Shaping a minibinder for alpha-ribazole phosphatase

How do you cover a protein surface that mixes oily and charged groups? This site on alpha-ribazole phosphatase from Flammeovirgaceae sets aromatic rings and methionine alongside arginine, lysine and glutamate. Burying the first kind is usually favourable, while stripping water from the second has a cost. Our candidate is a 67-residue minibinder. Every structure and binding effect here is a computer prediction, with nothing measured.

Target sequence: MEIYLIRHTTPDIPEGVCYGQTDVGVKDSFNQEVKRLQEVLPTTFNRIYHSPLQRCRLLAEAFDGQDVVVDERLKEWNFGAWEMQPWNSIPKELLTPFMEDFVNLSPPNGESFLLFHDRVNTFLEQLPYQEDTKVGIFTHGGVIRSMLCNIMEVPLHKAFHWHIDFGHYCKLQYVNMDRINLTCFNG

Starting binder: MIDIREMIEKLREKGLDAERYRRVWEFFRFWDLSEEEILELINIFLEEEGYELLFDEERGEFRVVER

Folding the sequences together gives this model.
Amino acid sequence: MEIYLIRHTTPDIPEGVCYGQTDVGVKDSFNQEVKRLQEVLPTTFNRIYHSPLQRCRLLAEAFDGQDVVVDERLKEWNFGAWEMQPWNSIPKELLTPFMEDFVNLSPPNGESFLLFHDRVNTFLEQLPYQEDTKVGIFTHGGVIRSMLCNIMEVPLHKAFHWHIDFGHYCKLQYVNMDRINLTCFNG
Amino acid sequence: MIDIREMIEKLREKGLDAERYRRVWEFFRFWDLSEEEILELINIFLEEEGYELLFDEERGEFRVVER
């Protein structure tokens, strides 16, 4: 089974602003970014999963899927009360402890990385295996990194050691959680 | 592009926990902050320790100064 982990296109948000699960739109480059992905991704997927957030939904709708599933567990990390604020405007009394232990601490009304990781990887663990199929997962940068940490057995505090660009993807050859090959990174 | 390896070395020379600041840098690069915005955030944390991180654009070098 081939799995394509696809990061949404460039969001319409000012640089340096935390947005998490806020349902922000996409930039005017959307059509160009979609066209690039259509040149490198399968023309048709046997199954599409996507985050309900519009930046993922809009991208997923540009591809043909025999079966399309919207899954809330594919939403980006919930930054709660920090969303739509510049990162540098967040009170350091809150940001400092969070940066020391974001695995276990959460933004106000948000998620710890551990809770985020658990919901994302519950989705991945429940993903049906089907031989000779192509699965597209249209999601967010945090979700992809969380999945790769689980697949590659990387400690959660190292989740930010790799980079996936907007409108880029990772490709996996998948049999189960113990038999996975990463065959393309940041494609 | 700033090479953070020099930043880490300069922080270690001052006896600071450089791994803390590497984690801060990597976290905010992930969220697509500019290098300048990340340096501002790092200086917020360094202020608590009585230091400031400066980047000399002419020399391409970091300096860690006591405040």

The binder meets the target through its second and third helices and the loop between them. Each mutant is compared with its parent, the best design so far.

Q: Is F to L at position 27, with F to M at position 28, a gain or a loss for binding?

A: A predicted loss. Binder F27 sits in a pocket of target W77, W87, F98, M99, F102 and F160, while binder F28 leans on W87 and M99. The mutant cannot be placed reliably. The rings probably fill this space better, but the two substitutions cannot be judged separately.

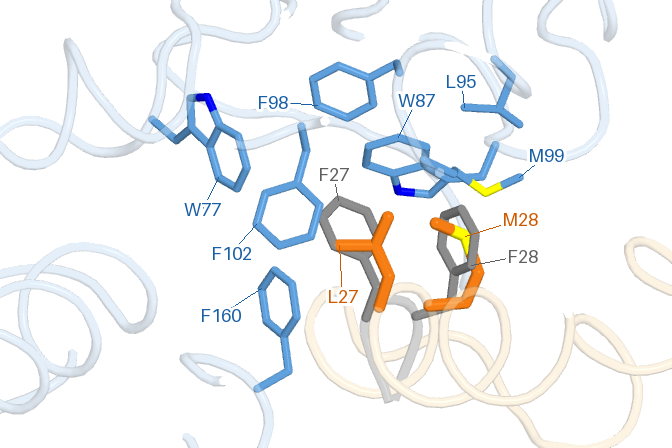
F to L at position 27 and F to M at position 28 near target W87, M99 and F160, with old side chains gray, new ones orange and target residues blue. Only one of the repeated predictions is pictured each time, with dashes for its possible hydrogen bonds; the description keeps to bonds found in a majority of the models.

Q: Does D to E at position 32 improve on the parent?

A: No, predicted binding is on a par. Either acid in this loop position forms a salt bridge with target R7 and touches target F166, so the extra length seems to add nothing.

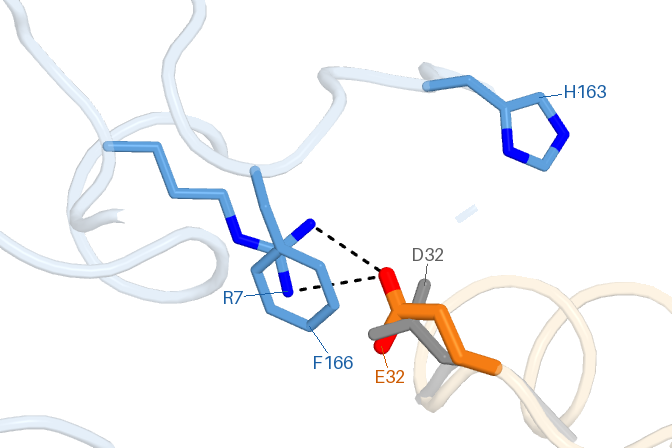
D to E at position 32, with target R7, H163 and F166.

Q: Does E to Q at position 48 favour or disfavour binding?

A: Neither, in the model. This third-helix glutamate only grazes target K92 and T96, and glutamine just brushes K92, so little appears to be at stake.

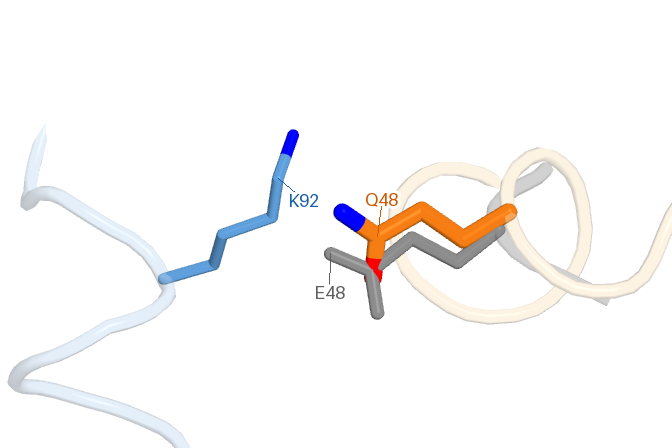
E to Q at position 48 beside target K92, with the old binder overlaid on the new pose.

Q: Does E to H at position 40 tighten the binder's grip?

A: Seemingly not; the predicted grip stays similar. On the third helix, a hydrogen bond to target N88 gives way to packing against the same residue, apparently an even trade.

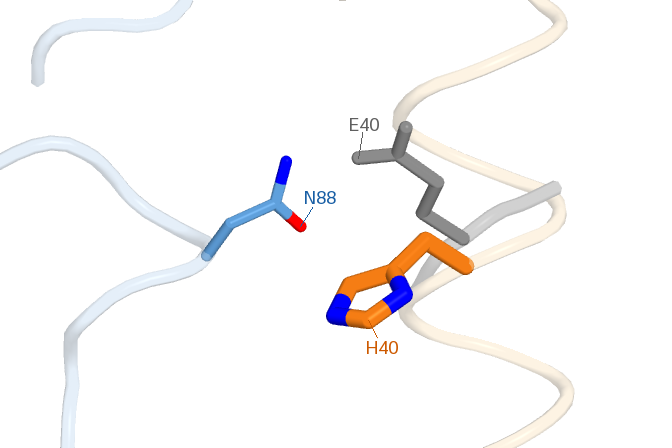
E to H at position 40, with target N88.

Q: Would F to I at position 27, with F to Q at position 30, make the binder better?

A: Probably not; it is predicted to be worse. In the parent, F27 fills the aromatic pocket and F30 lies against target G141, G142, R145 and F160. The mutant has no trustworthy bound arrangement, so neither substitution can be singled out.

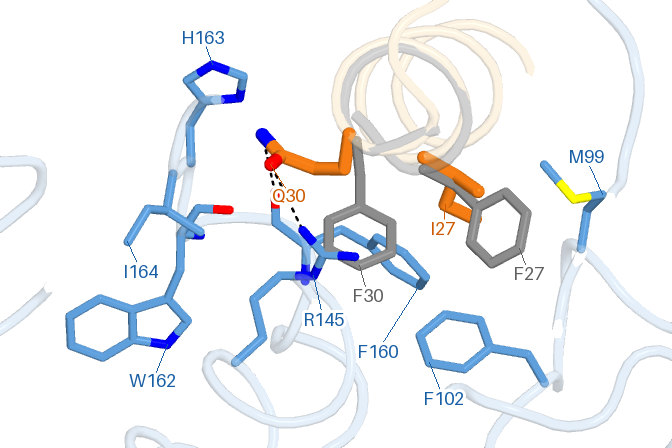
F to I at position 27 and F to Q at position 30, near target M99, F102, R145 and F160.

Q: F to Y at position 27, with E to K at position 40, would impair recognition. True?

A: True, by prediction. Tyrosine stays in the pocket but loses target W77 and F102, and lysine gives up the hydrogen bond to target N88. Binder S34 gains a hydrogen bond to target E15, and binder E37 no longer crowds that acid, yet this does not compensate. A hydroxyl may suit the oily pocket poorly, though the lysine could also contribute.

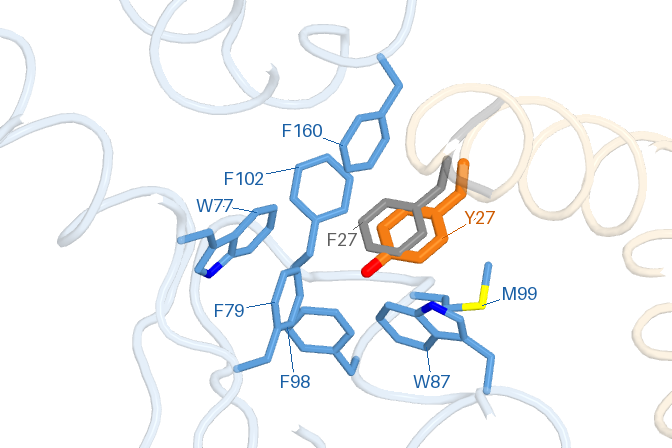
F to Y at position 27, among target W77, W87, F102 and F160.

Q: Is F to G at position 30, with F to Y at position 45, a gain or a loss?

A: A predicted gain, and this mutant becomes the parent. Near the end of the second helix, glycine replaces the ring's packing with a backbone hydrogen bond to target R145, and binder W31 now reaches target F160. Removing bulk may let the backbone settle closer. On the third helix, tyrosine keeps target T96 but loses L95 and M99. This mutant alone cannot tell us which substitution helps.

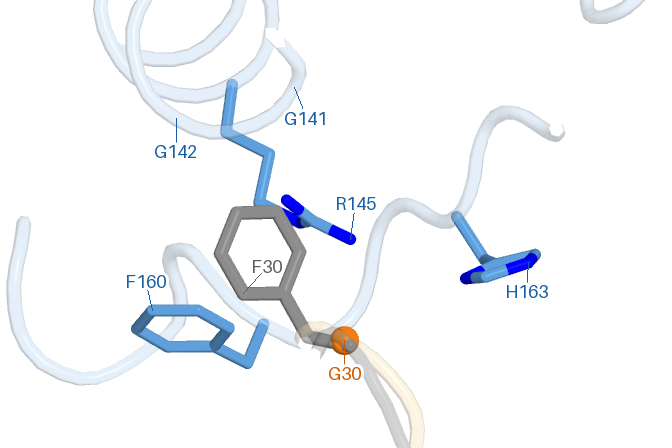
F to G at position 30, near target G141, G142, R145 and F160.

Q: On this new parent, does E to Q at position 48 improve binding?

A: No, computed binding is level. Here the glutamate does form a salt bridge with target K92, which glutamine merely touches. Water may compete well enough to leave that charge pair worth little.

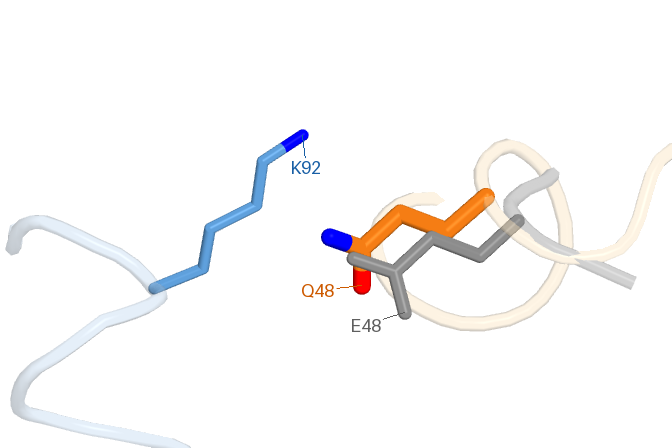
E to Q at position 48, with target K92.

Q: Does G to D at position 30 favour or disfavour binding?

A: It strongly disfavours predicted binding. Aspartate forms salt bridges with target R7 and R145, and its backbone hydrogen bond goes to R7 instead of R145. Meanwhile, binder D32 loses its own bridge to R7, and binder F27 loses target F102. The new charge pairs seem to come at the expense of a better arrangement.

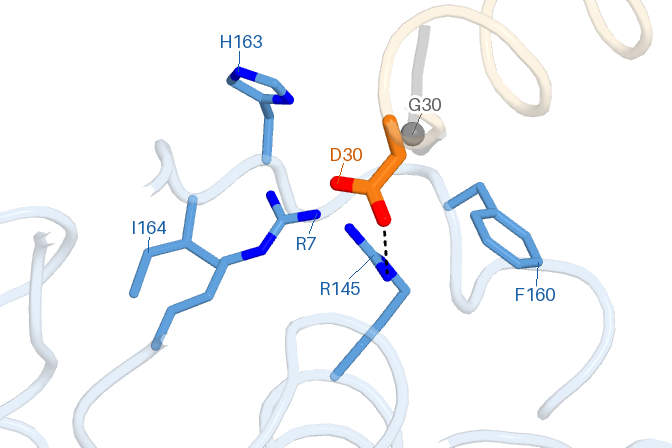
G to D at position 30, near target R7 and R145.

Q: With F to R at position 27, does the binder hold on more tightly?

A: Seemingly not; its modelled grip loosens sharply. The ring's snug seat gives way to a complex too uncertain to interpret. Burying a charge among aromatic rings and methionine is probably too costly.

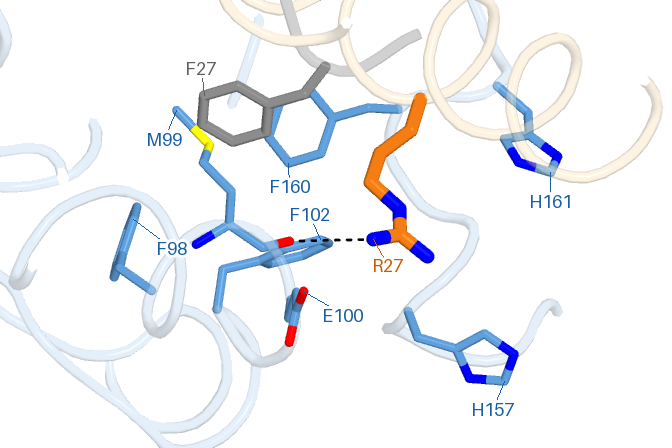
F to R at position 27, near target F98, M99, F102 and F160.

Q: Would L to F at position 33 make the binder better?

A: Probably not; the prediction looks worse. Both loop residues touch target G16 and W87, but binder W31 now loses W87, and binder D32 comes near the like charge of target D165. Despite added third-helix contacts with target N88 and K92, the larger ring seems to unsettle its neighbours.

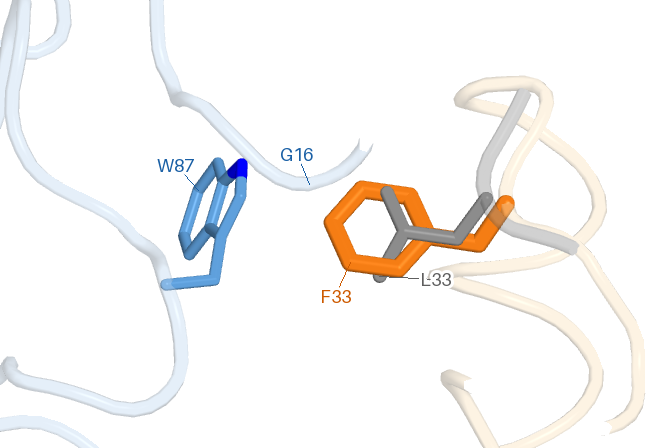
L to F at position 33, with target G16 and W87.

Q: R to K at position 23, with F to W at position 28, would impair recognition. True?

A: True, and the predicted damage is large. Lysine drops the salt bridge to target E100. Tryptophan keeps target W87 and M99 and adds L95, but binder W31 loses W87. The missing bridge, crowding or both could be responsible.

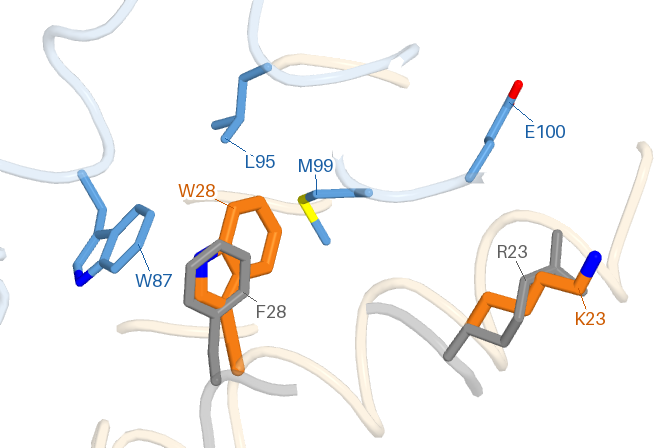
R to K at position 23 and F to W at position 28, with target W87, L95, M99 and E100.

Q: Is Y to F at position 45 a gain or a loss?

A: A computed gain, giving a new parent. Without the hydroxyl, the ring recovers target L95 and M99 while keeping T96, which suggests this patch prefers a nonpolar partner. The design now differs from the start only by G30, so the earlier gain can be traced to the glycine.

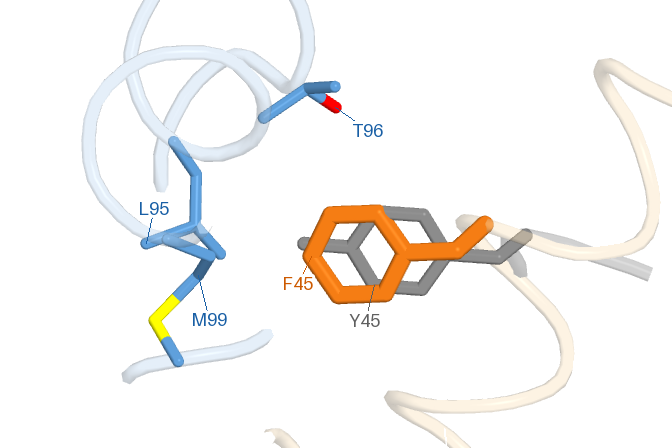
Y to F at position 45, with target L95, T96 and M99.

Q: Does F to M at position 27 improve on the parent?

A: No, predicted binding declines steeply. Methionine retains target M99, F102 and F160 but loses W77, W87 and F98. Nearby packing also shifts, with binder W31 leaving target E76 and binder F45 leaving target L95. Oiliness alone seems insufficient without a broad, flat ring.

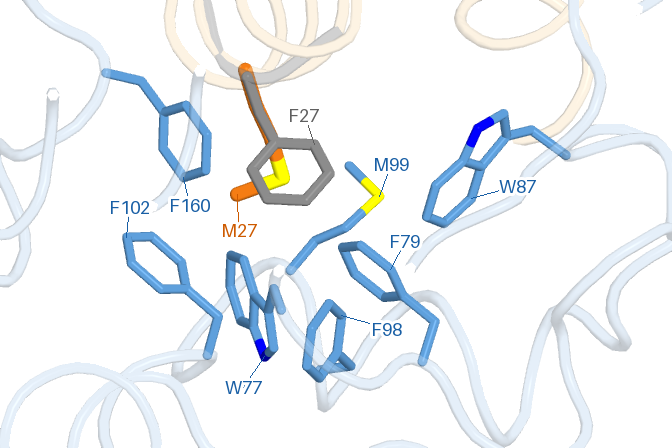
F to M at position 27, among target W77, W87, F98 and M99.

Q: Does R to F at position 20 favour or disfavour binding?

A: It is predicted to favour binding, and is carried forward. On the second helix, a salt bridge to target E100 gives way to a ring resting across T96, M99 and E100. Binder R23 trades its own E100 bridge for packing and a hydrogen bond to the backbone of target M99. Binder F27 gains target F79, while binder E47 loses its bridge to target K92. Covering this surface apparently outweighs the lost charge pairs.

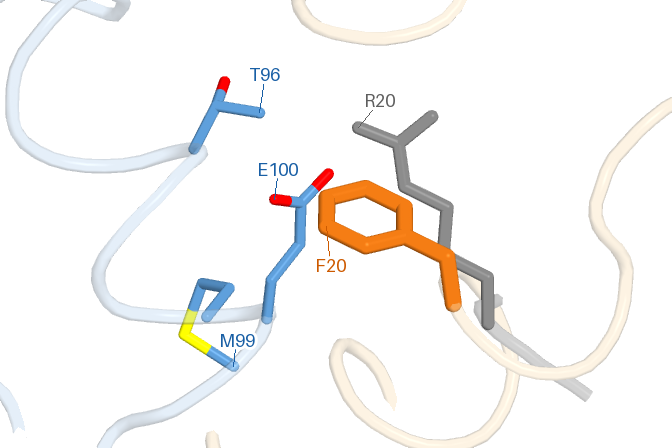
R to F at position 20, with target T96, M99 and E100.

Q: Does F to Y at position 45 tighten this parent's grip?

A: Seemingly not; the predicted grip is far looser. Tyrosine keeps target T96 but loses K92 and L95, and binder R23 lets go of target M99. As in the earlier comparison of these rings, the hydroxyl appears to spoil the fit.

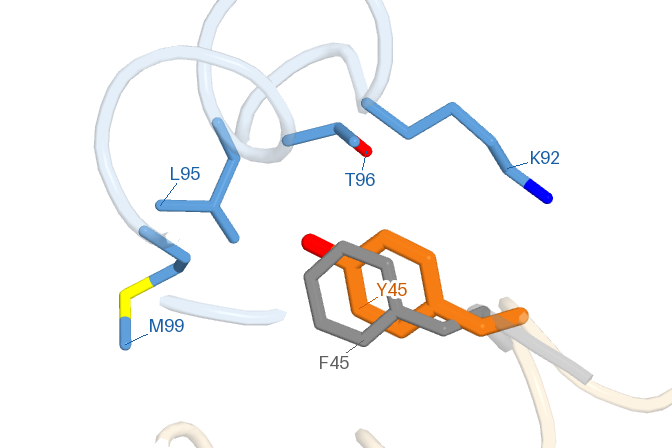
F to Y at position 45, with target K92, L95, T96 and M99.

The best design overall carries R to F at position 20 and F to G at position 30. It is predicted to bind far better than the start, with a confidently modelled interface.

Final binder: MIDIREMIEKLREKGLDAEFYRRVWEFFRGWDLSEEEILELINIFLEEEGYELLFDEERGEFRVVER

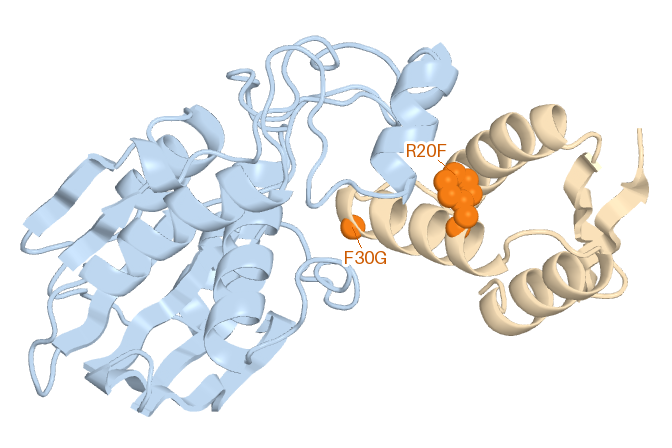
The final complex, with the target pale blue, the binder pale orange and the side chains that differ from the start as orange spheres.

So what does this target want? The predictions favour an aromatic core on the binder's second helix: F27 in the pocket, F28 against target W87 and M99, and W31 against target W77, F79 and F160. Binder F20 and F45 extend that cover around target T96. Position 30 does best with glycine, whose backbone bonds to target R145. In the loop, the models favour leucine over phenylalanine at 33 and accept either acid at 32, facing target R7. Positions 40 and 48 tolerate histidine and glutamine respectively.

The predictions argue against replacing binder F27, adding a hydroxyl at 45 or putting aspartate at 30. Across this site, they reward well-fitted nonpolar packing more reliably than extra salt bridges.